The target is ParE from Verrucomicrobiaceae, annotated as a plasmid stabilization system protein, and the binder is a nanobody (VHH).

Target sequence: MKIPVVILAGAESDIQHIYNRLSDQRDGAGDDFMEQLGGVIRQLEIFPQSAPQRMLGFRRALVPGYVYGLYYQIEPRGIMVHLIADLRQDPDMLLQKLRERLE

Starting nanobody: EVQLVESGGGLVQPGGSLRLSCTASGMLSGGYKIGWYRQAPGNQRELAATIFSFGFATYADSVKGRFTISRDKNTVYLQMNSLKPEDTAVYYCHLKLFDSASDDNDYWGQGTQVTVSS

Computed backbone of the complex, before any changes:
């Protein structure tokens, strides 16, 4: 039985910004990212614990071919995606973003 | 082979609403996106709205907050509210398959006219 993946409002905004930025850089780049992200989501529905635990109890799945990480928590209601972020940015800024998404 | 059947276009006054639908023949599985591009006379065809197989929707800036795309199985709907004269165009249903092993991964409908005029 698949566990539902819920993209929370903050993560939805993250996806929109990433899609727009990649599409502005190169035709089709945003679509390529969305295809890879969709694959990650399908994998998590089957194997929720496939990504290792990281900071603040979040698990982080990598988006293949990209420098983006998908931060999620497993809850009884589903897999809650809180943040999708460029992993090259300052780790302290990523931690702060995660703290804000928990509130 | 996939065929796309569009409906719902027409003439409406500014501020009015229309709902477009597009049904894809056959089973859609795996990764794909489906939605609408639009083309006004003398202009390039441009994206209006699309929805990905995992449920994420994206919109052109010019329609955000007014248009809502949704999907029920093989049928996609575009709810168009607060229509403006600049929304006048032929709306083409577009399907792109990401998981296809063949070169045939883009499908287009025949288009439906939306006219927003007094």
């Amino acid at each position: 039985m698949k566990i539902p993946v819920v993209i929370l409002a903050g993560a939805e905004s993250d996806i929109q910004h990433i899609y727009n930025r990649l599409s502005d850089q190169r035709d089709g780049a945003g679509d390529d990212f969305m295809e890879q992200l969709g694959g990650v989501i399908r994998q998590l529905e089957i194997f929720p614990q496939s990504a290792p635990q990281r900071m603040l109890g979040f698990r982080r799945a990598l988006v293949p071919g990209y420098v983006y990480g998908l931060y999620y928590q497993i809850e009884p209601r589903g897999i809650m995606v809180h943040l999708i972020a460029d992993l090259r940015q300052d780790p302290d800024m990523l931690l702060q973003k995660l703290r804000e998404r928990l509130e | 082979e996939v065929q796309l059947v569009e409906s719902g276009g027409g003439l409406v006054q500014p501020g009015g609403s229309l709902r477009l639908s597009c049904t894809a023949s056959g089973m859609l599985s795996g990764g794909y996106k489906i939605g609408w591009y639009r083309q006004a006379p003398g202009n390039q065809r441009e994206l209006a709205a699309t929805i990905f197989s995992f449920g994420f929707a994206t919109y052109a800036d010019s329609v955000k907050g007014r248009f809502t795309i949704s999907r029920d199985k093989n049928t996609v709907y575009l709810q168009m509210n607060s229509l403006k004269p600049e929304d006048t165009a032929v709306y083409y249903c577009h399907l792109k398959l990401f998981d296809s092993a063949s070169d045939d991964n883009d499908y287009w409908g025949q288009g439906t006219q939306v006219t927003v005029s007094s």

The site is mostly helical, combining ParE's hydrophobic Ile15, Met34, Leu37 and Ile41 with Gln16, Tyr19, acidic Asp31 and Glu35, and tiny Gly38. Numbering runs sequentially along each chain, without an antibody scheme, and all mutations are in the nanobody. Every structure and binding effect described here is computed, not measured.

## Round 1

Q: What do Phe54→Trp and Phe98→Leu do to the starting design?

A: They are predicted to be very damaging. Originally, Phe54 in CDR2 lies against ParE's Met34, Leu37, Gly38 and Ile41, and Phe98 in CDR3 against its Asp31 and Glu35. The variant has no reliable docking position. Tryptophan may be too bulky, but the two effects cannot be separated.

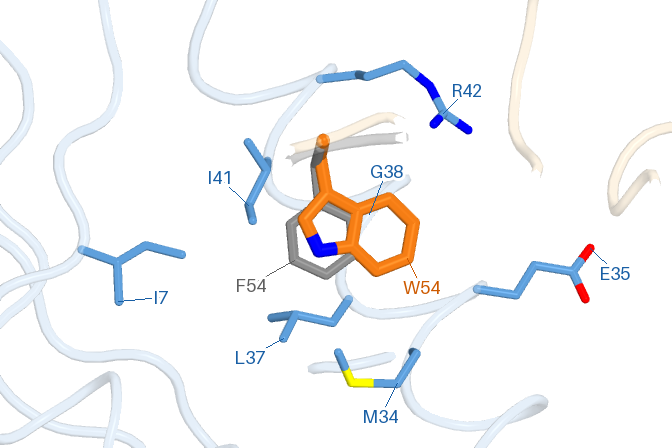
Phe54→Trp, overlaid on the earlier pose near ParE's Met34, Leu37, Gly38 and Ile41, with the old side chain gray, the new one orange and target residues blue. Throughout, dashed lines are the polar contacts of just the one model drawn; the text counts only contacts that most of the models share.

## Round 2

Q: How about Gly30→Asn with Phe56→Lys?

A: The prediction is severe damage. Gly30 in CDR1 only grazes ParE's Arg42, whereas Phe56 in CDR2 covers its Glu12, Ile15, Gln16 and Met34. No convincing complex emerges afterward, perhaps because lysine brings a charge to partly hydrophobic surroundings.

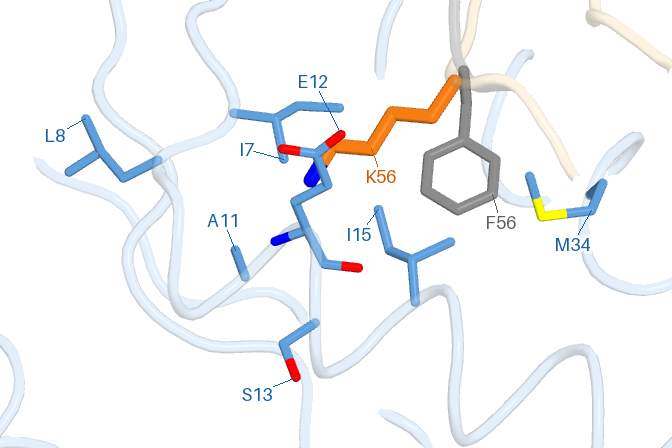
Phe56→Lys, overlaid on the earlier pose beside ParE's Glu12, Ile15 and Met34.

## Round 3

Q: What follows from Phe54→His and Phe56→Tyr?

A: This pair is predicted to be highly damaging, and its placement becomes uncertain. Both CDR2 positions stay aromatic but grow more polar, which may suit their shared neighbor, ParE's Met34, poorly.

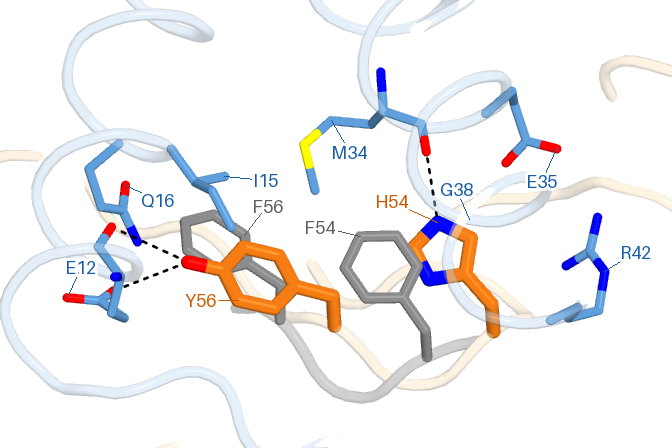
Phe54→His and Phe56→Tyr with ParE's Ile15, Gln16, Met34 and Gly38.

## Round 4

Q: How do Phe56→Val, Ala57→Val and Phe98→Leu fare?

A: Together they are predicted to be damaging. Two contacting rings give way to smaller side chains, while position 57, which just brushes ParE's Gln16, grows. Without a dependable pose, the contacts cannot identify the cause.

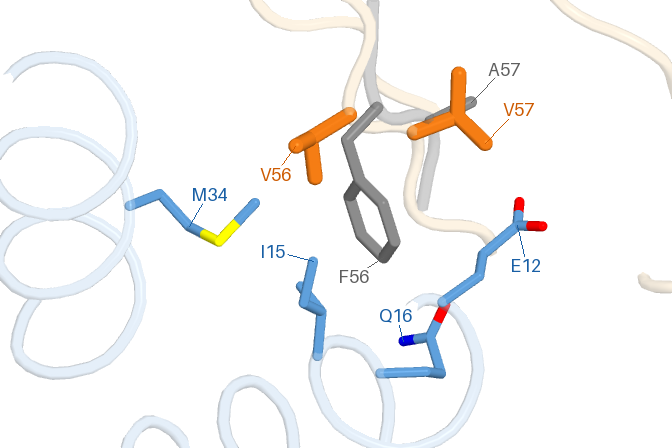
Phe56→Val and Ala57→Val, overlaid on the earlier pose near ParE's Glu12, Ile15, Gln16 and Met34.

## Round 5

Q: What happens with Phe54→Leu and Phe56→Met?

A: A very damaging effect is predicted. Both replacements are hydrophobic, yet the nanobody no longer settles clearly on the patch around ParE's Met34. Shape may matter as well as greasiness. The starting design remains the best design so far.

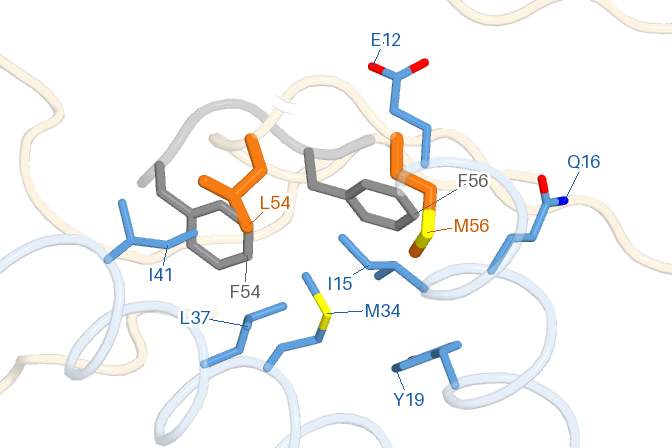
Phe54→Leu and Phe56→Met with ParE's Ile15, Met34, Leu37 and Ile41.

## Round 6

Q: What comes of Gly31→Ser and Thr58→Ile?

A: They are predicted to be strongly advantageous, and both carry forward. In CDR2, Thr58 hydrogen-bonds to ParE's Gln16 and rests on its Tyr19. Ile58 gives up that bond but packs against both residues and reaches Met34, plausibly extending the hydrophobic interface.

The nanobody's Tyr59 backbone now bonds to Gln16, and its Phe56 trades contact with Gln16 for ParE's Ile7. Ser31 in CDR1 only skims the target's Glu35, so Ile58 seems the likelier contributor, though it is not tested alone.

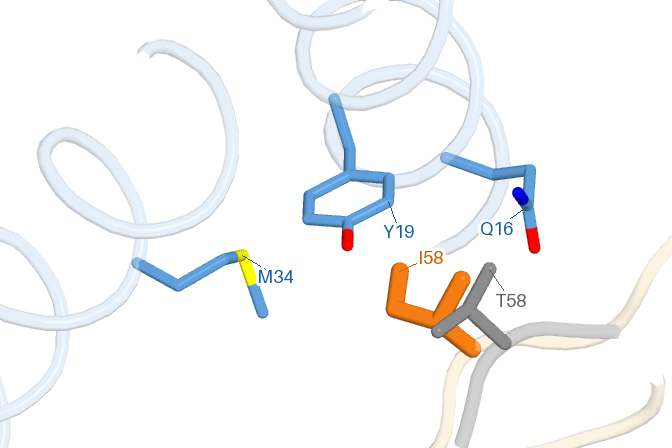
Thr58→Ile beside ParE's Gln16, Tyr19 and Met34.

## Round 7

Q: What about Phe54→Ile, Asp99→Ser and Asp103→Gly?

A: Relative to the best design so far, they are predicted to be damaging. Ile54 keeps ParE's Gly38 but loses Met34, Leu37 and Ile41, and the nanobody's Ile58 also leaves Met34. Ser99 removes a negative charge near the target's Glu35, but any relief appears outweighed. Position 103 makes no lasting contact either way.

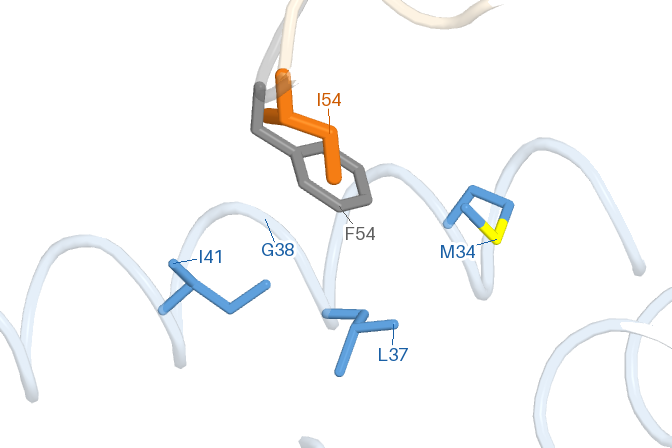
Phe54→Ile with ParE's Met34, Leu37, Gly38 and Ile41.

## Round 8

Q: And Phe54→Ile with Ala101→Ser?

A: This too is predicted to be damaging. Position 101 in CDR3 has no stable hold on ParE, and the same contacts vanish as in round 7. The repetition suggests that short, branched isoleucine cannot span the patch that Phe54 covers.

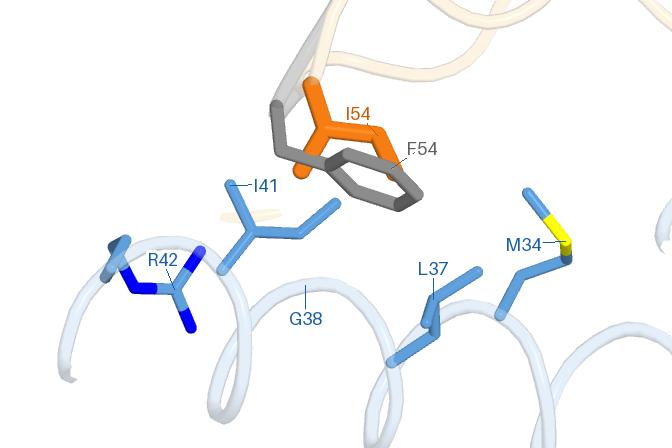
Phe54→Ile near ParE's Met34, Leu37, Gly38, Ile41 and Arg42.

## Round 9

Q: What is the effect of Ile58→Phe and Phe98→Leu?

A: The modelled effect is damaging. Each new side chain touches the same target residues as before, but the nanobody's Phe56 loses ParE's Ile7, and its Tyr59 loses the backbone bond to Gln16. A ring at 58 may nudge CDR2 out of place.

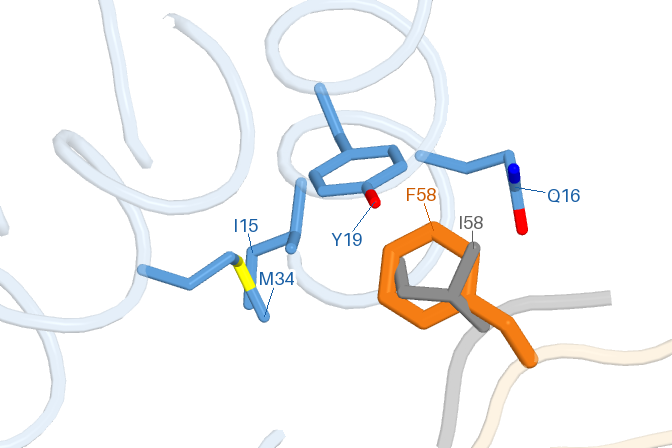
Ile58→Phe beside ParE's Ile15, Gln16, Tyr19 and Met34.

## Round 10

Q: Where do Phe54→Tyr, Ser102→Gly and Asp103→Gly lead?

A: They are predicted to be tolerated, with essentially no change, and are not kept. Tyr54 gains a hydrogen bond to the backbone of ParE's Met34 but loses its Leu37. Positions 102 and 103 form no persistent contacts.

Further bonds link the nanobody's Ser31, Lys33 and Ala57 backbone to the target's Glu35, Tyr19 and Gln16 respectively, while Phe56 leaves ParE's Ile7. Extra hydrogen bonds need not help, since polar groups must shed water to form them.

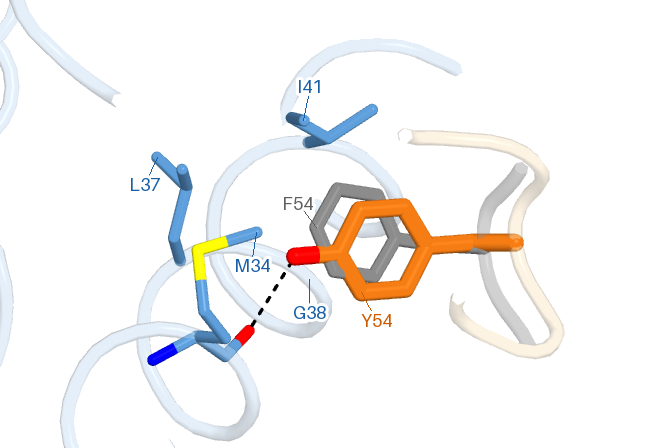
Phe54→Tyr with ParE's Met34, Leu37, Gly38 and Ile41.

## Round 11

Q: How does the design respond to Phe52→Gly and Phe98→Ser?

A: The pair is predicted to be severely damaging. Phe52 in CDR2 lies on ParE's Tyr19 and Met34, and Phe98 on its Asp31 and Glu35. Glycine and serine offer little in their place, which probably explains why no trustworthy pose remains.

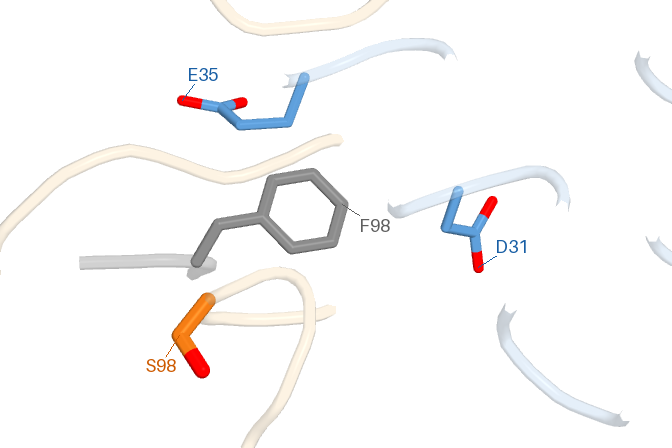
Phe98→Ser near ParE's Asp31 and Glu35.

## Round 12

Q: What do Ser31→Arg and Phe54→Tyr bring?

A: The prediction is a tolerated, neutral change, so neither is adopted. Arg31 turns a faint contact with ParE's Glu35 into packing and a salt bridge. Tyr54 again exchanges the target's Leu37 for a bond to its Met34 backbone, and the nanobody's Ala57 backbone bonds to Gln16. Competition from water may limit the salt bridge's value.

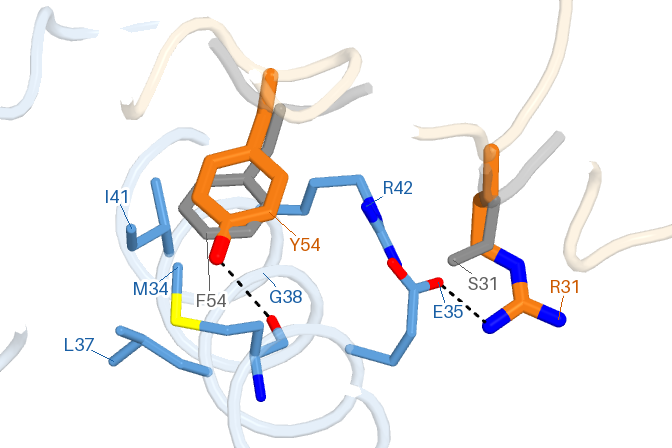
Ser31→Arg and Phe54→Tyr with ParE's Met34, Glu35, Leu37 and Gly38.

## Round 13

Q: What results from Phe52→Tyr and Ile58→Thr?

A: They are predicted to be very damaging. Tyr52 bonds to ParE's Asp31 and keeps Met34 but leaves Tyr19, while Thr58 loses Met34 and scarcely reaches Gln16 and Tyr19. The nanobody also loses Lys96's salt bridge to Asp31 and Tyr59's bond to Gln16, and its rings at 54 and 56 shift contacts. Weaker packing around the target's Tyr19 is a plausible cause.

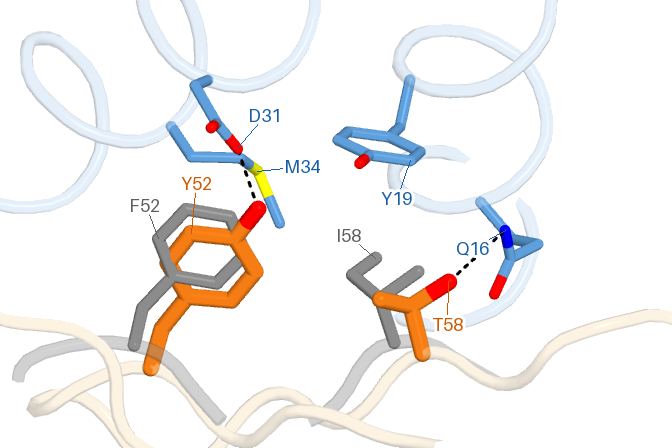
Phe52→Tyr and Ile58→Thr with ParE's Gln16, Tyr19, Asp31 and Met34.

## Round 14

Q: How do Leu28→Ile, Ser53→Phe and Asp106→His work out?

A: The trio is predicted to be advantageous and becomes the best design so far. Ser53 in CDR2 has no steady partner, whereas Phe53 packs against ParE's Glu35, Gly38 and Arg42. Glycine's lack of a side chain lets a flat ring approach the helix closely. This probably outweighs the loss of Tyr59's bond to the target's Gln16. Positions 28 and 106 stay out of regular contact, though indirect effects are possible.

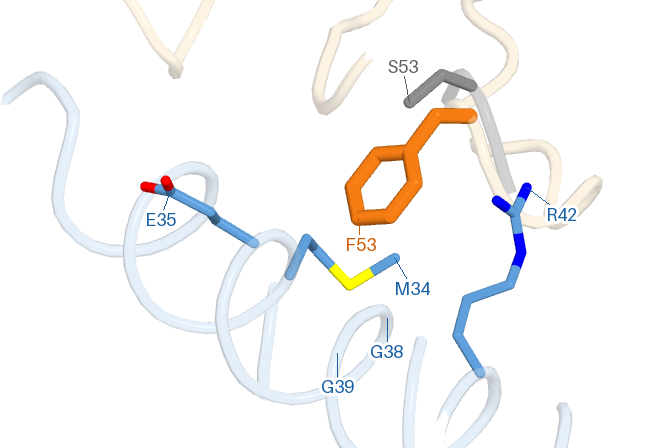
Ser53→Phe beside ParE's Glu35, Gly38 and Arg42.

## Round 15

Q: What about Phe52→Leu with Phe53→Leu?

A: Heavy damage is predicted. One ring serves ParE's Tyr19 and Met34, the other its Glu35, Gly38 and Arg42. With leucines, the binding position is unresolved, suggesting that at least one spot needs a broad, flat side chain.

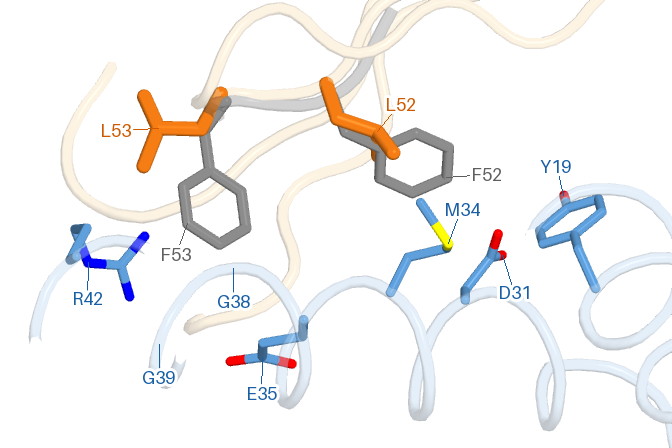
Phe52→Leu and Phe53→Leu with ParE's Tyr19, Met34, Glu35, Gly38 and Arg42.

## Round 16

Q: What happens with Phe56→Ala and Phe98→Leu?

A: These are predicted to be advantageous, and both are kept. Phe56 packs on ParE's Ile7, Glu12, Ile15 and Met34, while Ala56 makes only glancing contacts. However, the nanobody's Phe54 now reaches Ile7, and Tyr59 regains its bond to the target's Gln16. Leu98 preserves packing on ParE's Asp31 and Glu35.

Alanine may give CDR2 room to settle. Earlier replacements at 56 were larger and came before Ile58 and Phe53, which may now make that ring dispensable. Leu98 also appeared in three damaging combinations, so its own effect is uncertain.

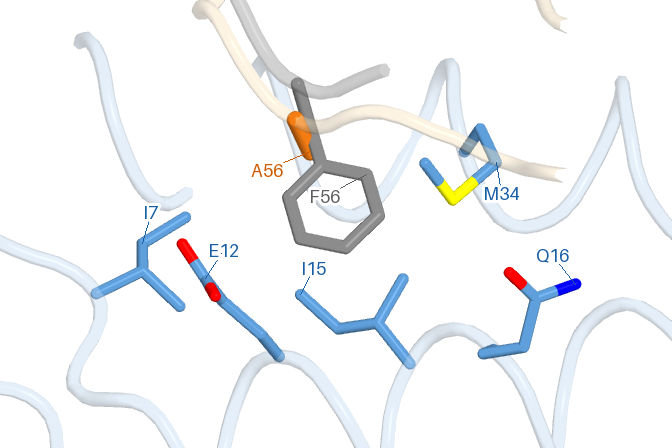
Phe56→Ala near ParE's Ile7, Glu12, Ile15 and Met34.

## Round 17

Q: How do Phe53→Leu and Phe54→Tyr fare?

A: The combination is predicted to be highly damaging. Leu53 loses the packing on ParE's Glu35 and Gly38 and a backbone bond to its Arg42. Tyr54 bonds to the target's Met34 backbone but drops Ile7. The nanobody's Phe52 and Leu98 also leave Tyr19 and Glu35 respectively. Since Tyr54 was tolerated earlier, Leu53 is the stronger suspect, although the background has changed.

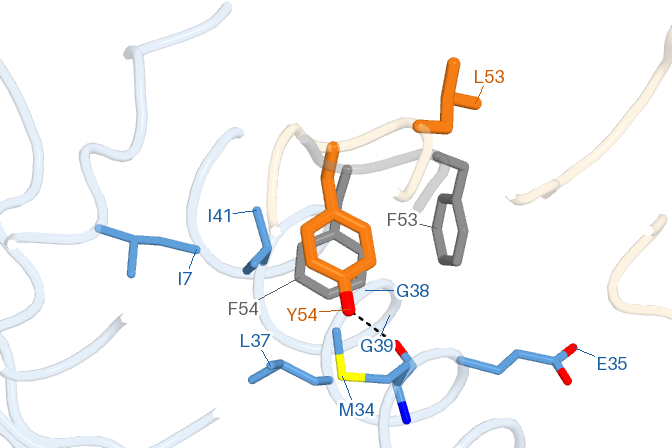
Phe53→Leu and Phe54→Tyr with ParE's Ile7, Met34, Glu35 and Gly38.

## Round 18

Q: What comes of Ser31→Asn, Phe52→Ser and Tyr59→Glu?

A: A very damaging outcome is predicted. Asn31 bonds to the backbone of ParE's Glu35 and touches Gly38, but Ser52 loses Tyr19 and hardly meets Met34, and Glu59 lacks the bond to Gln16. Despite some new contacts, the nanobody's Lys33, Phe53 and Ile58 each lose packing. Removing the ring at 52 may loosen the whole interface.

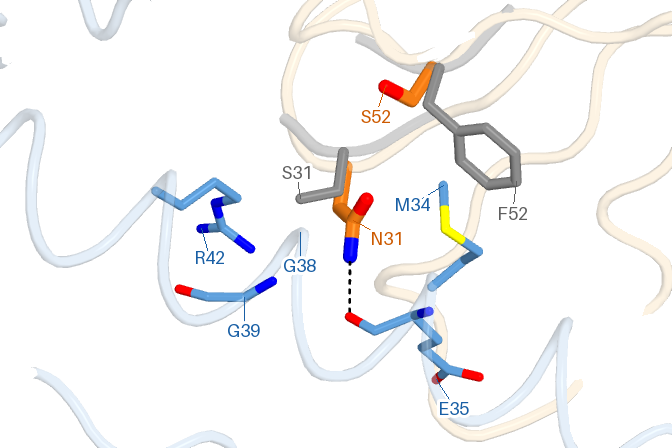
Ser31→Asn and Phe52→Ser, with the old binder overlaid on the new pose, near ParE's Met34, Glu35 and Gly38.

## What ParE wants

The best design overall comes from round 16, carrying Leu28→Ile, Gly31→Ser, Ser53→Phe, Phe56→Ala, Thr58→Ile, Phe98→Leu and Asp106→His. It is predicted to be far better than the start, with a confidently modelled interface.

Final nanobody: EVQLVESGGGLVQPGGSLRLSCTASGMISGSYKIGWYRQAPGNQRELAATIFFFGAAIYADSVKGRFTISRDKNTVYLQMNSLKPEDTAVYYCHLKLLDSASDDNHYWGQGTQVTVSS

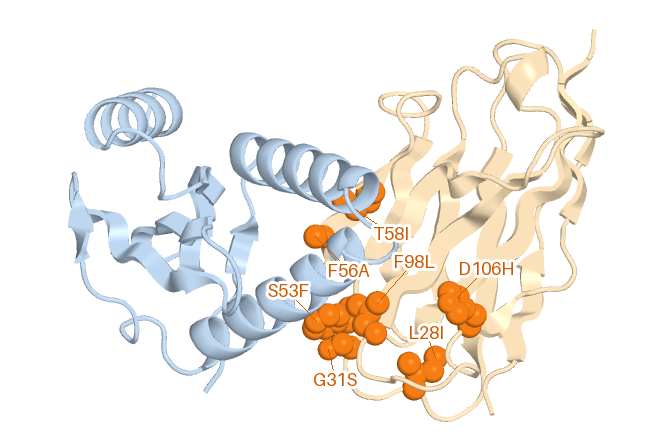
The final complex, with ParE pale blue, the nanobody pale orange and side chains that differ from the start as orange spheres.

The predictions favor a hydrophobic CDR2 built on three phenylalanines: Phe52 on ParE's Tyr19 and Met34, Phe53 over its Glu35 and Gly38, and Phe54 across its Ile7, Met34, Leu37, Gly38 and Ile41. Beside them, they favor isoleucine at 58 and, in this setting, alanine at 56, with Tyr59's backbone bonding to the target's Gln16. The nanobody's Lys33 and Lys96, never varied, pair with ParE's Asp31, while leucine suffices at 98.

The predictions disfavor combinations that replace Phe52 or Phe53, put anything tried but tyrosine in place of Phe54, or swap Ile58 for threonine or phenylalanine. Most of this evidence comes from grouped mutations, but it points consistently one way: added hydrogen bonds and salt bridges are not expected to make up for lost packing around ParE's Tyr19, Met34 and Gly38.